The binder covers a largely hydrophobic surface on a DUF5753 domain-containing protein from Streptomyces, where helices lie beside a strand and its adjoining loop.

Target sequence: MQLEREATVRYEYACSAIPGLLQTKAYAAEVLQHSPPRDTAELQEDVDARMSRRSILEGENAPYFRALLDEAVFRRAASQPSVWLEQLEALLEWQKRPNVTLQLLPFSAGLHDLMGGSLTVLWLANGKAVAYLEGSKSGELVEDS

Starting binder: MLEEVLRFVVTIFKSALKKYGPEMAEEYFKVFSKVRYVGLDDEENEELKRLMYERFEEILKKQ

This is the structural model for those sequences.
């Protein structure tokens, strides 16, 4: 299934960490090492895979990417200051791209997403949308109404 | 809600400055100046950014 590469608009809500497509290698390594048990080789493979996915945002057919970052994302910095600073710099560079929009969801907005976890929504050219929860391979088809 | 969001932003600036120093605080300021804040309309987003600039300048001058 190649839905990510067919989308014209990608929306991602990130509840606790920088969205994977926007992560630096060092930040991604730190995030992924806190996942279920991995040996060193598995961790490196997962980091490399995440870095390779960033190509989704590159090229002439890249979707418009809208990332909604929860306030919590900025309160849970990487453990090494230099890694966190590098990640913030990367966000500034991503913000310069015409197809990338960053939004911040402050706690005071009141309508906290109480579902927990990240959400990705892909809009296809035919007007239909597919939604994913973090870690899911399948999506729920949502008609545009 | 503008005042609540400003309070959050200022708290983050002060925390970053105290914990990491001015370089990190400046990076937070740059990022927060460019994002759009959900829950605020266009005018409130612009006013927030003006106010956060003023507060960030004040915070740095006290160093």

All structures and binding effects here are computed, and only experiments could confirm them. Each step is compared with the best design so far, and its substitutions carry forward only if it takes that place.

## Step 1: Lys30 and Tyr37

What happens when the binder's Lys30, resting on target Leu92, changes to Ala, and its Tyr37, against target Leu104, to Leu?

The variant is far less likely to bind, by the model. No reliable pose emerges. Both smaller side chains may cover their leucines less well, but their effects cannot be separated.

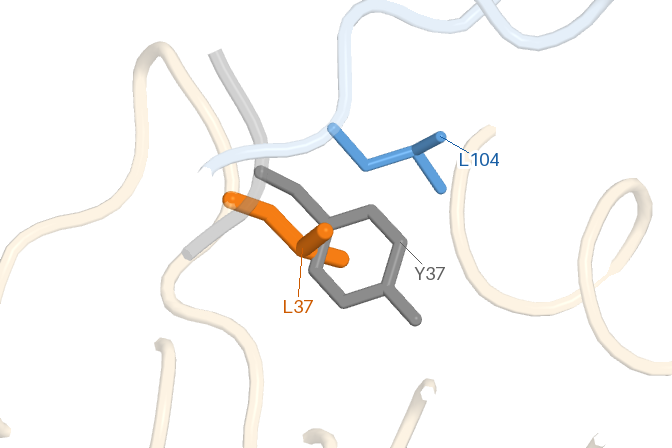
Tyr37 to Leu near Leu104, with the old side chain gray, the new one orange and the target's residues blue. Only one of the repeated predictions is pictured each time, with dashes for its possible hydrogen bonds; the text counts only contacts that most of the models share.

## Step 2: Val35 and Arg36

In the binder's loop, Val35 packs against target Leu102 and Leu104, while Arg36 pairs with their backbones. How do Val35 to Thr and Arg36 to Ile fare?

They are predicted to be very damaging, leaving the pose uncertain. Threonine's hydroxyl may suit these leucines poorly, though Ile36 could also be responsible.

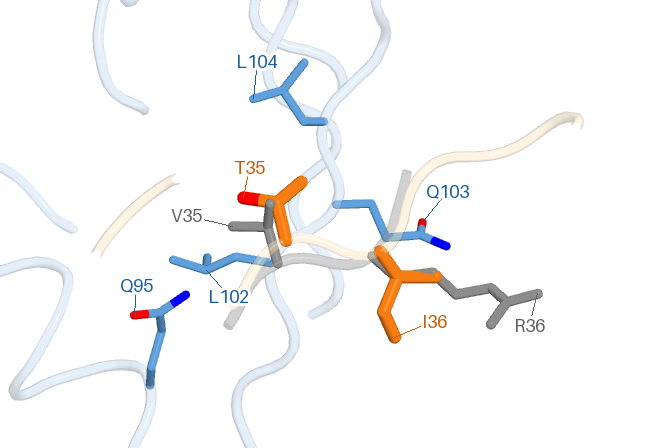
Val35 to Thr and Arg36 to Ile, overlaid on the earlier pose near target Leu102 and Leu104.

## Step 3: Lys30 and Val35

What about Lys30 to Met, over target Leu92, with Val35 to Ile, beside target Leu102 and Leu104?

This is a better predicted binder and becomes the best design so far. Met30 keeps the Leu92 contact, while Ile35 additionally reaches target Phe74 and Gln103. Fuller hydrophobic packing probably helps, although neither substitution is tested alone.

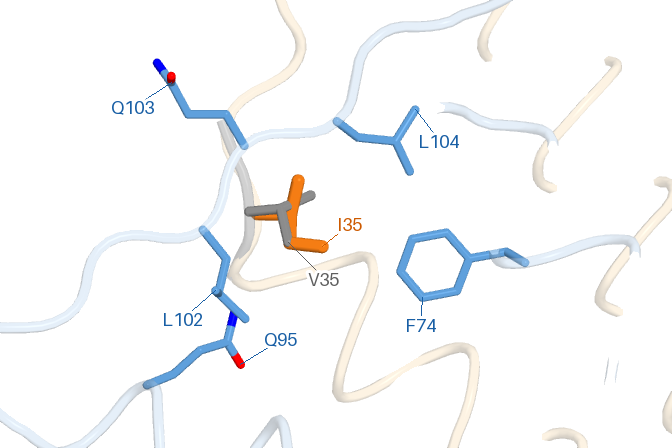
Val35 to Ile among target Phe74, Leu102, Gln103 and Leu104.

## Step 4: Met24 and Tyr28

The binder's Met24 touches target Pro81, Trp84 and Leu85. Its Tyr28 packs against Phe74, Trp84 and Leu88, hydrogen bonding to Trp84 and the Phe74 backbone. What follows from Met24 to Ala and Tyr28 to Leu?

Binding becomes much less likely, by the model, with no dependable pose. Alanine offers little packing surface and leucine cannot make tyrosine's hydrogen bonds, so either could matter.

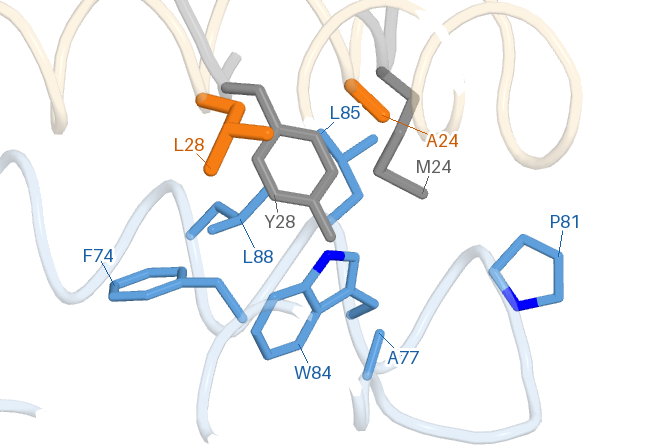
Met24 to Ala and Tyr28 to Leu near target Phe74, Pro81, Trp84, Leu85 and Leu88.

## Step 5: Val5 and Tyr20

On the binder's first helix, Val5 meets target Pro106 and Tyr20 meets target Pro81. What do Val5 to Thr and Tyr20 to Leu do?

They give a much poorer predicted binder that cannot be placed confidently. Aromatic rings stack well on proline, so losing Tyr20 is one possible cause.

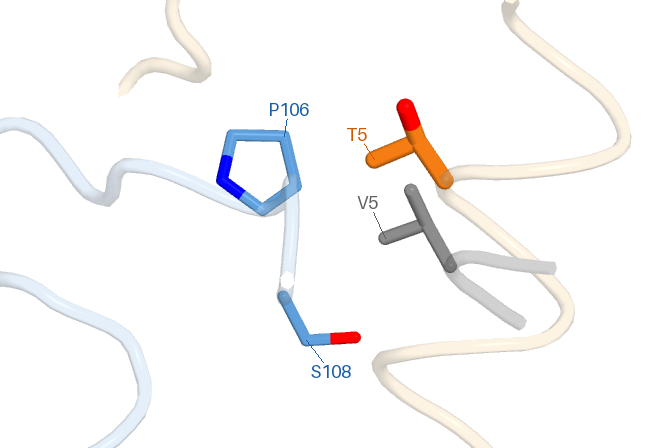
Val5 to Thr near target Pro106 and Ser108.

## Step 6: Glu27 and Met30

The binder's Glu27 touches target Leu85, Leu88 and Glu89, bonding to Glu89's backbone despite their like charges. Met30 lies on Leu92. How do Glu27 to Met and Met30 to Phe compare?

The pair is predicted to be tolerated, without gain. Both keep their packing partners, while binder Val31 loses target Phe74. Any relief from removing the charge may be small or offset.

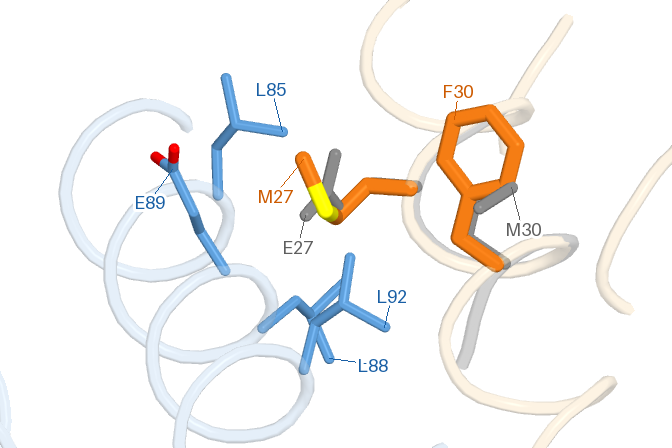
Glu27 to Met and Met30 to Phe by target Leu85, Leu88, Glu89 and Leu92.

## Step 7: Tyr28 and Phe32

What if the binder's Tyr28, hydrogen bonded to target Phe74 and Trp84, changes to Trp, and Phe32, against target Phe74 and Leu104, to Tyr?

The change is predicted to be severely damaging. Without a trustworthy pose the cause is unclear: tryptophan may not fit, or Tyr32 may bury an unpaired hydroxyl.

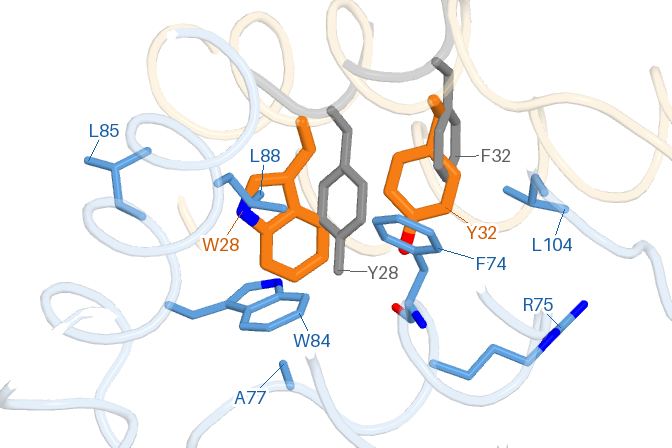
Tyr28 to Trp and Phe32 to Tyr, overlaid on the earlier pose near target Phe74, Trp84 and Leu104.

## Step 8: Glu27 and Arg36

The binder's Glu27 sits near target Glu89, and Arg36 now pairs with only Leu104's backbone. What comes of Glu27 to Arg with Arg36 to His?

These substitutions are predicted to be advantageous, and both carry forward. Arg27 forms a salt bridge with Glu89 while still packing on target Leu85 and Leu88. His36 restores backbone pairing with Leu102 and touches Gln103. Both changes plausibly contribute.

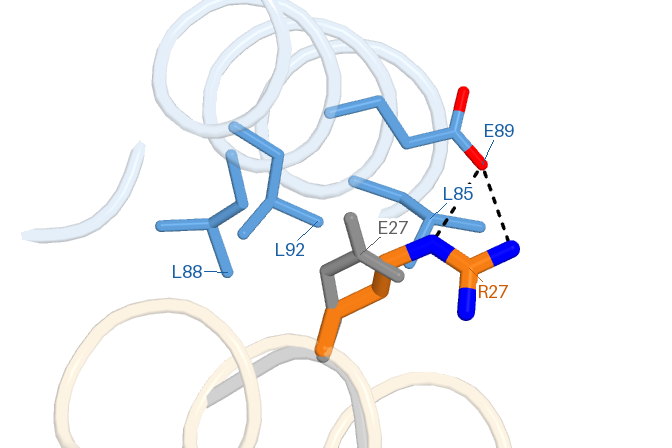
Glu27 to Arg beside target Leu85, Leu88 and Glu89.

## Step 9: Ile12 and Met24

The binder's Ile12 grazes target Phe74 and Arg75, while Met24 covers Pro81, Trp84 and Leu85. What is the effect of Ile12 to Met and Met24 to Thr?

The result is a poorer predicted binder. Met12 settles against Arg75, but Thr24 only brushes the target. Despite some gains elsewhere, binder Tyr28, Val31 and Phe32 lose packing, suggesting that short, polar threonine loosens the interface.

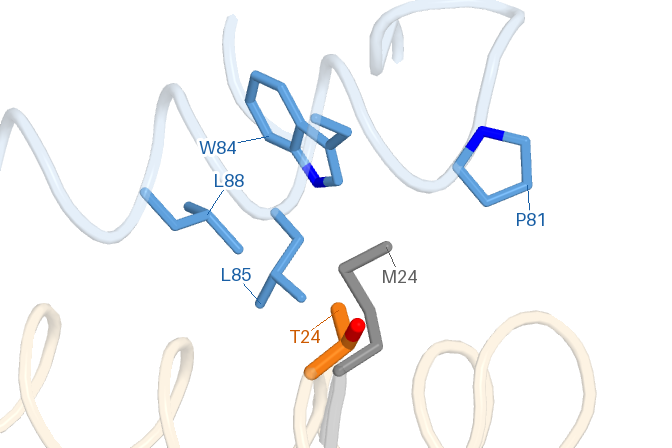
Met24 to Thr near target Pro81, Trp84 and Leu85.

## Step 10: Asp41 and Glu46

Neither Asp41, in a binder loop, nor Glu46, in its third helix, steadily touches the target. What do Asp41 to Ser and Glu46 to Lys bring?

The variant is about as likely to bind, by the model. The new residues also make no lasting contact, which probably explains why.

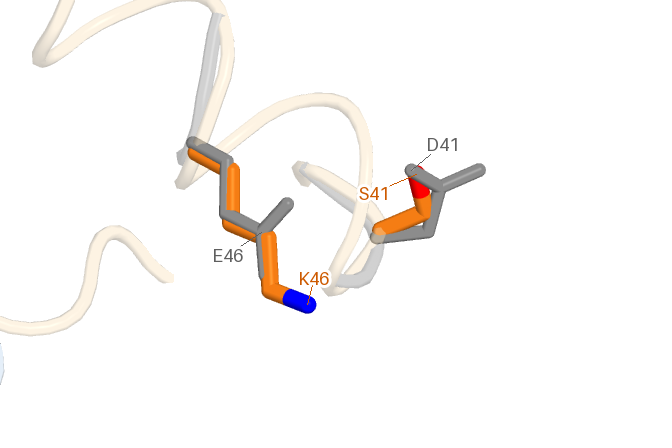
Asp41 to Ser and Glu46 to Lys, with no target residue close enough to draw.

## Step 11: Val5 and Tyr37

How does the binder respond to Val5 to Thr, on target Pro106, with Tyr37 to Phe, on target Leu104?

Both are predicted to be tolerated, with no advantage. Thr5 keeps Pro106 and adds a hydrogen bond to target Ser108. Phe37 keeps Leu104, so the tyrosine hydroxyl seems dispensable. This also points toward Tyr20 to Leu as the trouble in step 5.

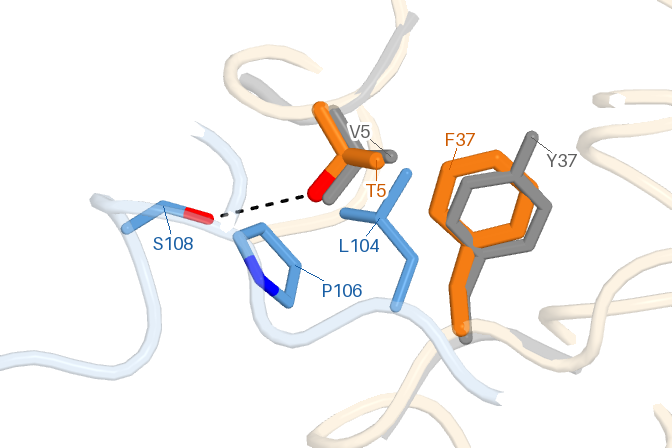
Val5 to Thr and Tyr37 to Phe near target Leu104, Pro106 and Ser108.

## Step 12: Ile12 and Tyr37

What if Ile12 to Met, at the fringe of target Phe74 and Arg75, accompanies Tyr37 to Phe, against target Leu104?

This is neither a better nor a poorer predicted binder. Met12 packs on Arg75 and Phe37 on Leu104, while binder Tyr28 and Ile35 lose packing against Phe74. Thr24 therefore looks the likelier cause of step 9's decline.

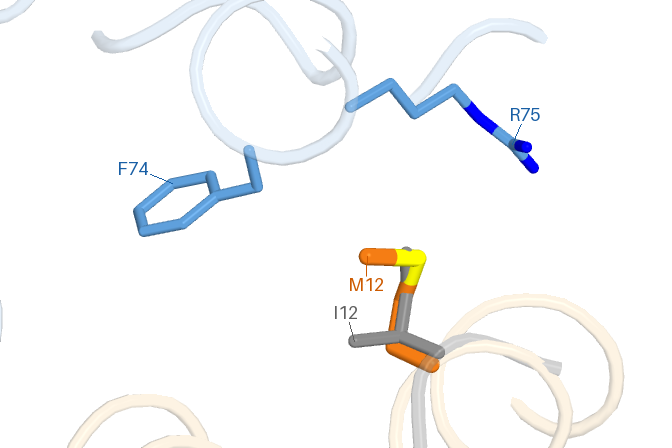
Ile12 to Met beside target Phe74 and Arg75.

## Step 13: Val31 and His36

The binder's Val31 nestles among target Phe74, Leu88, Leu91 and Leu92, and His36 pairs with the strand at Leu102 and Leu104. What happens with Val31 to Trp and His36 to Trp?

The model finds this variant far less likely to bind. Trp31 reaches target Leu69 and Leu102, but Trp36 loses the Leu102 pairing and binder Tyr28 its bond to Phe74. The bulky rings may wedge the surfaces apart.

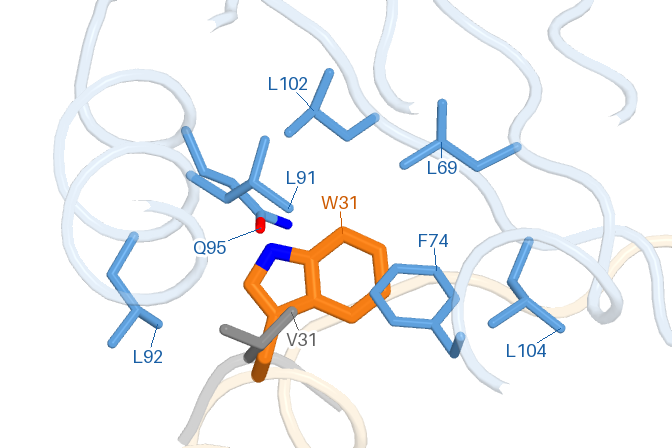
Val31 to Trp among target Leu69, Phe74, Leu91, Leu92 and Leu102.

## Step 14: Met1 and Tyr28

The binder's Met1 lies on target Ser108 and Ala109, and Tyr28 on Phe74, Trp84 and Leu88. Where do Met1 to Pro and Tyr28 to Ser lead?

The pair is predicted to be highly damaging. Pro1 just skims Ser108, and Ser28 just skims Leu88. Serine has a hydroxyl but apparently lacks the reach for tyrosine's hydrogen bonds, though Pro1 may share the blame.

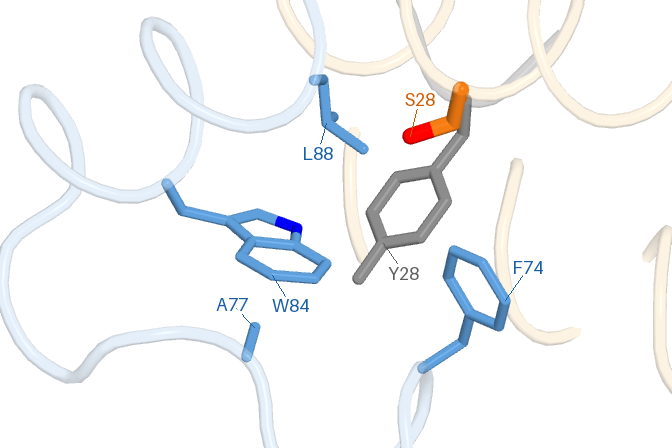
Tyr28 to Ser near target Phe74, Trp84 and Leu88.

## Step 15: Val5 and Thr11

The binder's Val5 touches target Pro106, while Thr11 has no regular partner. What about Val5 to Thr with Thr11 to Glu?

The chance of binding hardly moves, by the model. Thr5 again bonds to target Ser108, and Glu11 forms a salt bridge with target Arg75. Water may compete for these peripheral polar contacts, limiting their value.

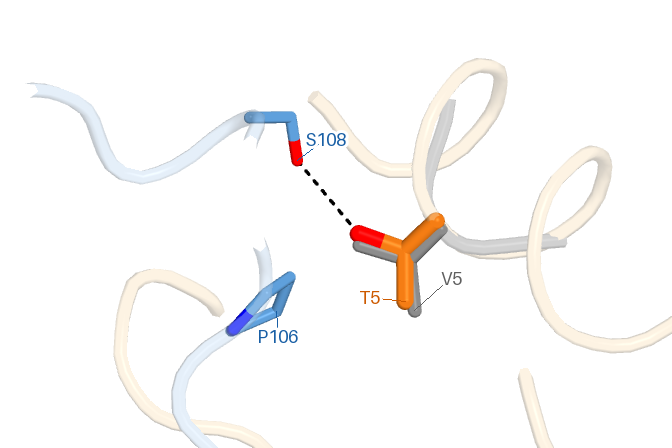
Val5 to Thr beside target Pro106 and Ser108.

## Step 16: Glu23 and Lys34

The binder's Glu23 rests on target Leu85 near the like-charged Glu89, and Lys34 grazes Gln95. How do Glu23 to Leu and Lys34 to Tyr fare?

They are predicted to be tolerated but bring no improvement. Leu23 keeps Leu85 and Tyr34 still only grazes Gln95, suggesting that these edge positions contribute little.

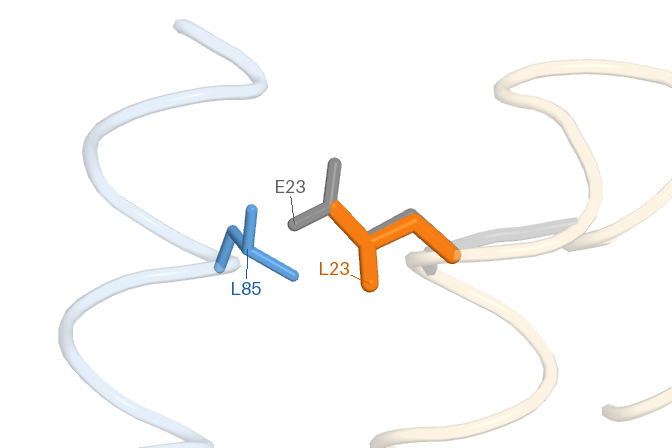
Glu23 to Leu next to target Leu85.

## What the target wants

The best design overall comes from step 8 and is a far better predicted binder than the start. It carries Glu27 to Arg, Lys30 to Met, Val35 to Ile and Arg36 to His.

Final binder: MLEEVLRFVVTIFKSALKKYGPEMAERYFMVFSKIHYVGLDDEENEELKRLMYERFEEILKKQ

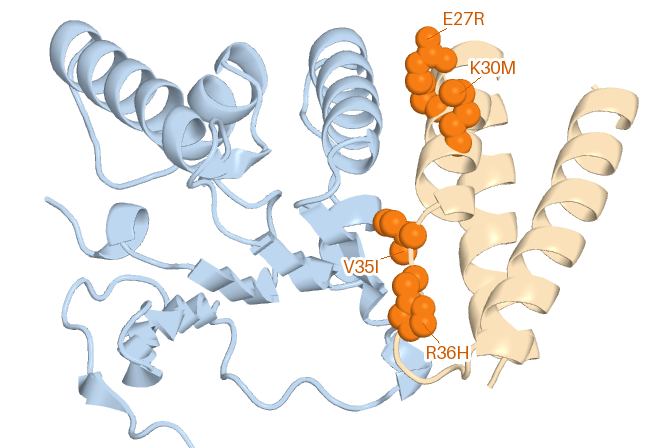
The final complex, with the target pale blue, the binder pale orange and side chains that differ from the start as orange spheres.

The predictions favor closely fitted hydrophobic side chains over the target's Phe74, Trp84 and surrounding leucines: long Met24, compact Val31, Phe32 and Ile35 on the binder. Binder Tyr28 appears central, supplying both a ring and a well-placed hydroxyl, and every variant replacing it fares much worse. Aromatic rings at binder positions 20 and 37, and a sizeable hydrophobic residue at 30, also seem worth keeping.

Around this core, the model favors a positive binder residue 27 facing target Glu89, and backbone pairing of binder His36 and Val38 with the target strand. Since substitutions come in pairs, these individual preferences remain inferences. The predictions argue against shortening positions 24 and 28, adding hydroxyls at 32 or 35, and placing tryptophans at 31 and 36 together. Extra polar contacts at the rim bring no clear predicted gain.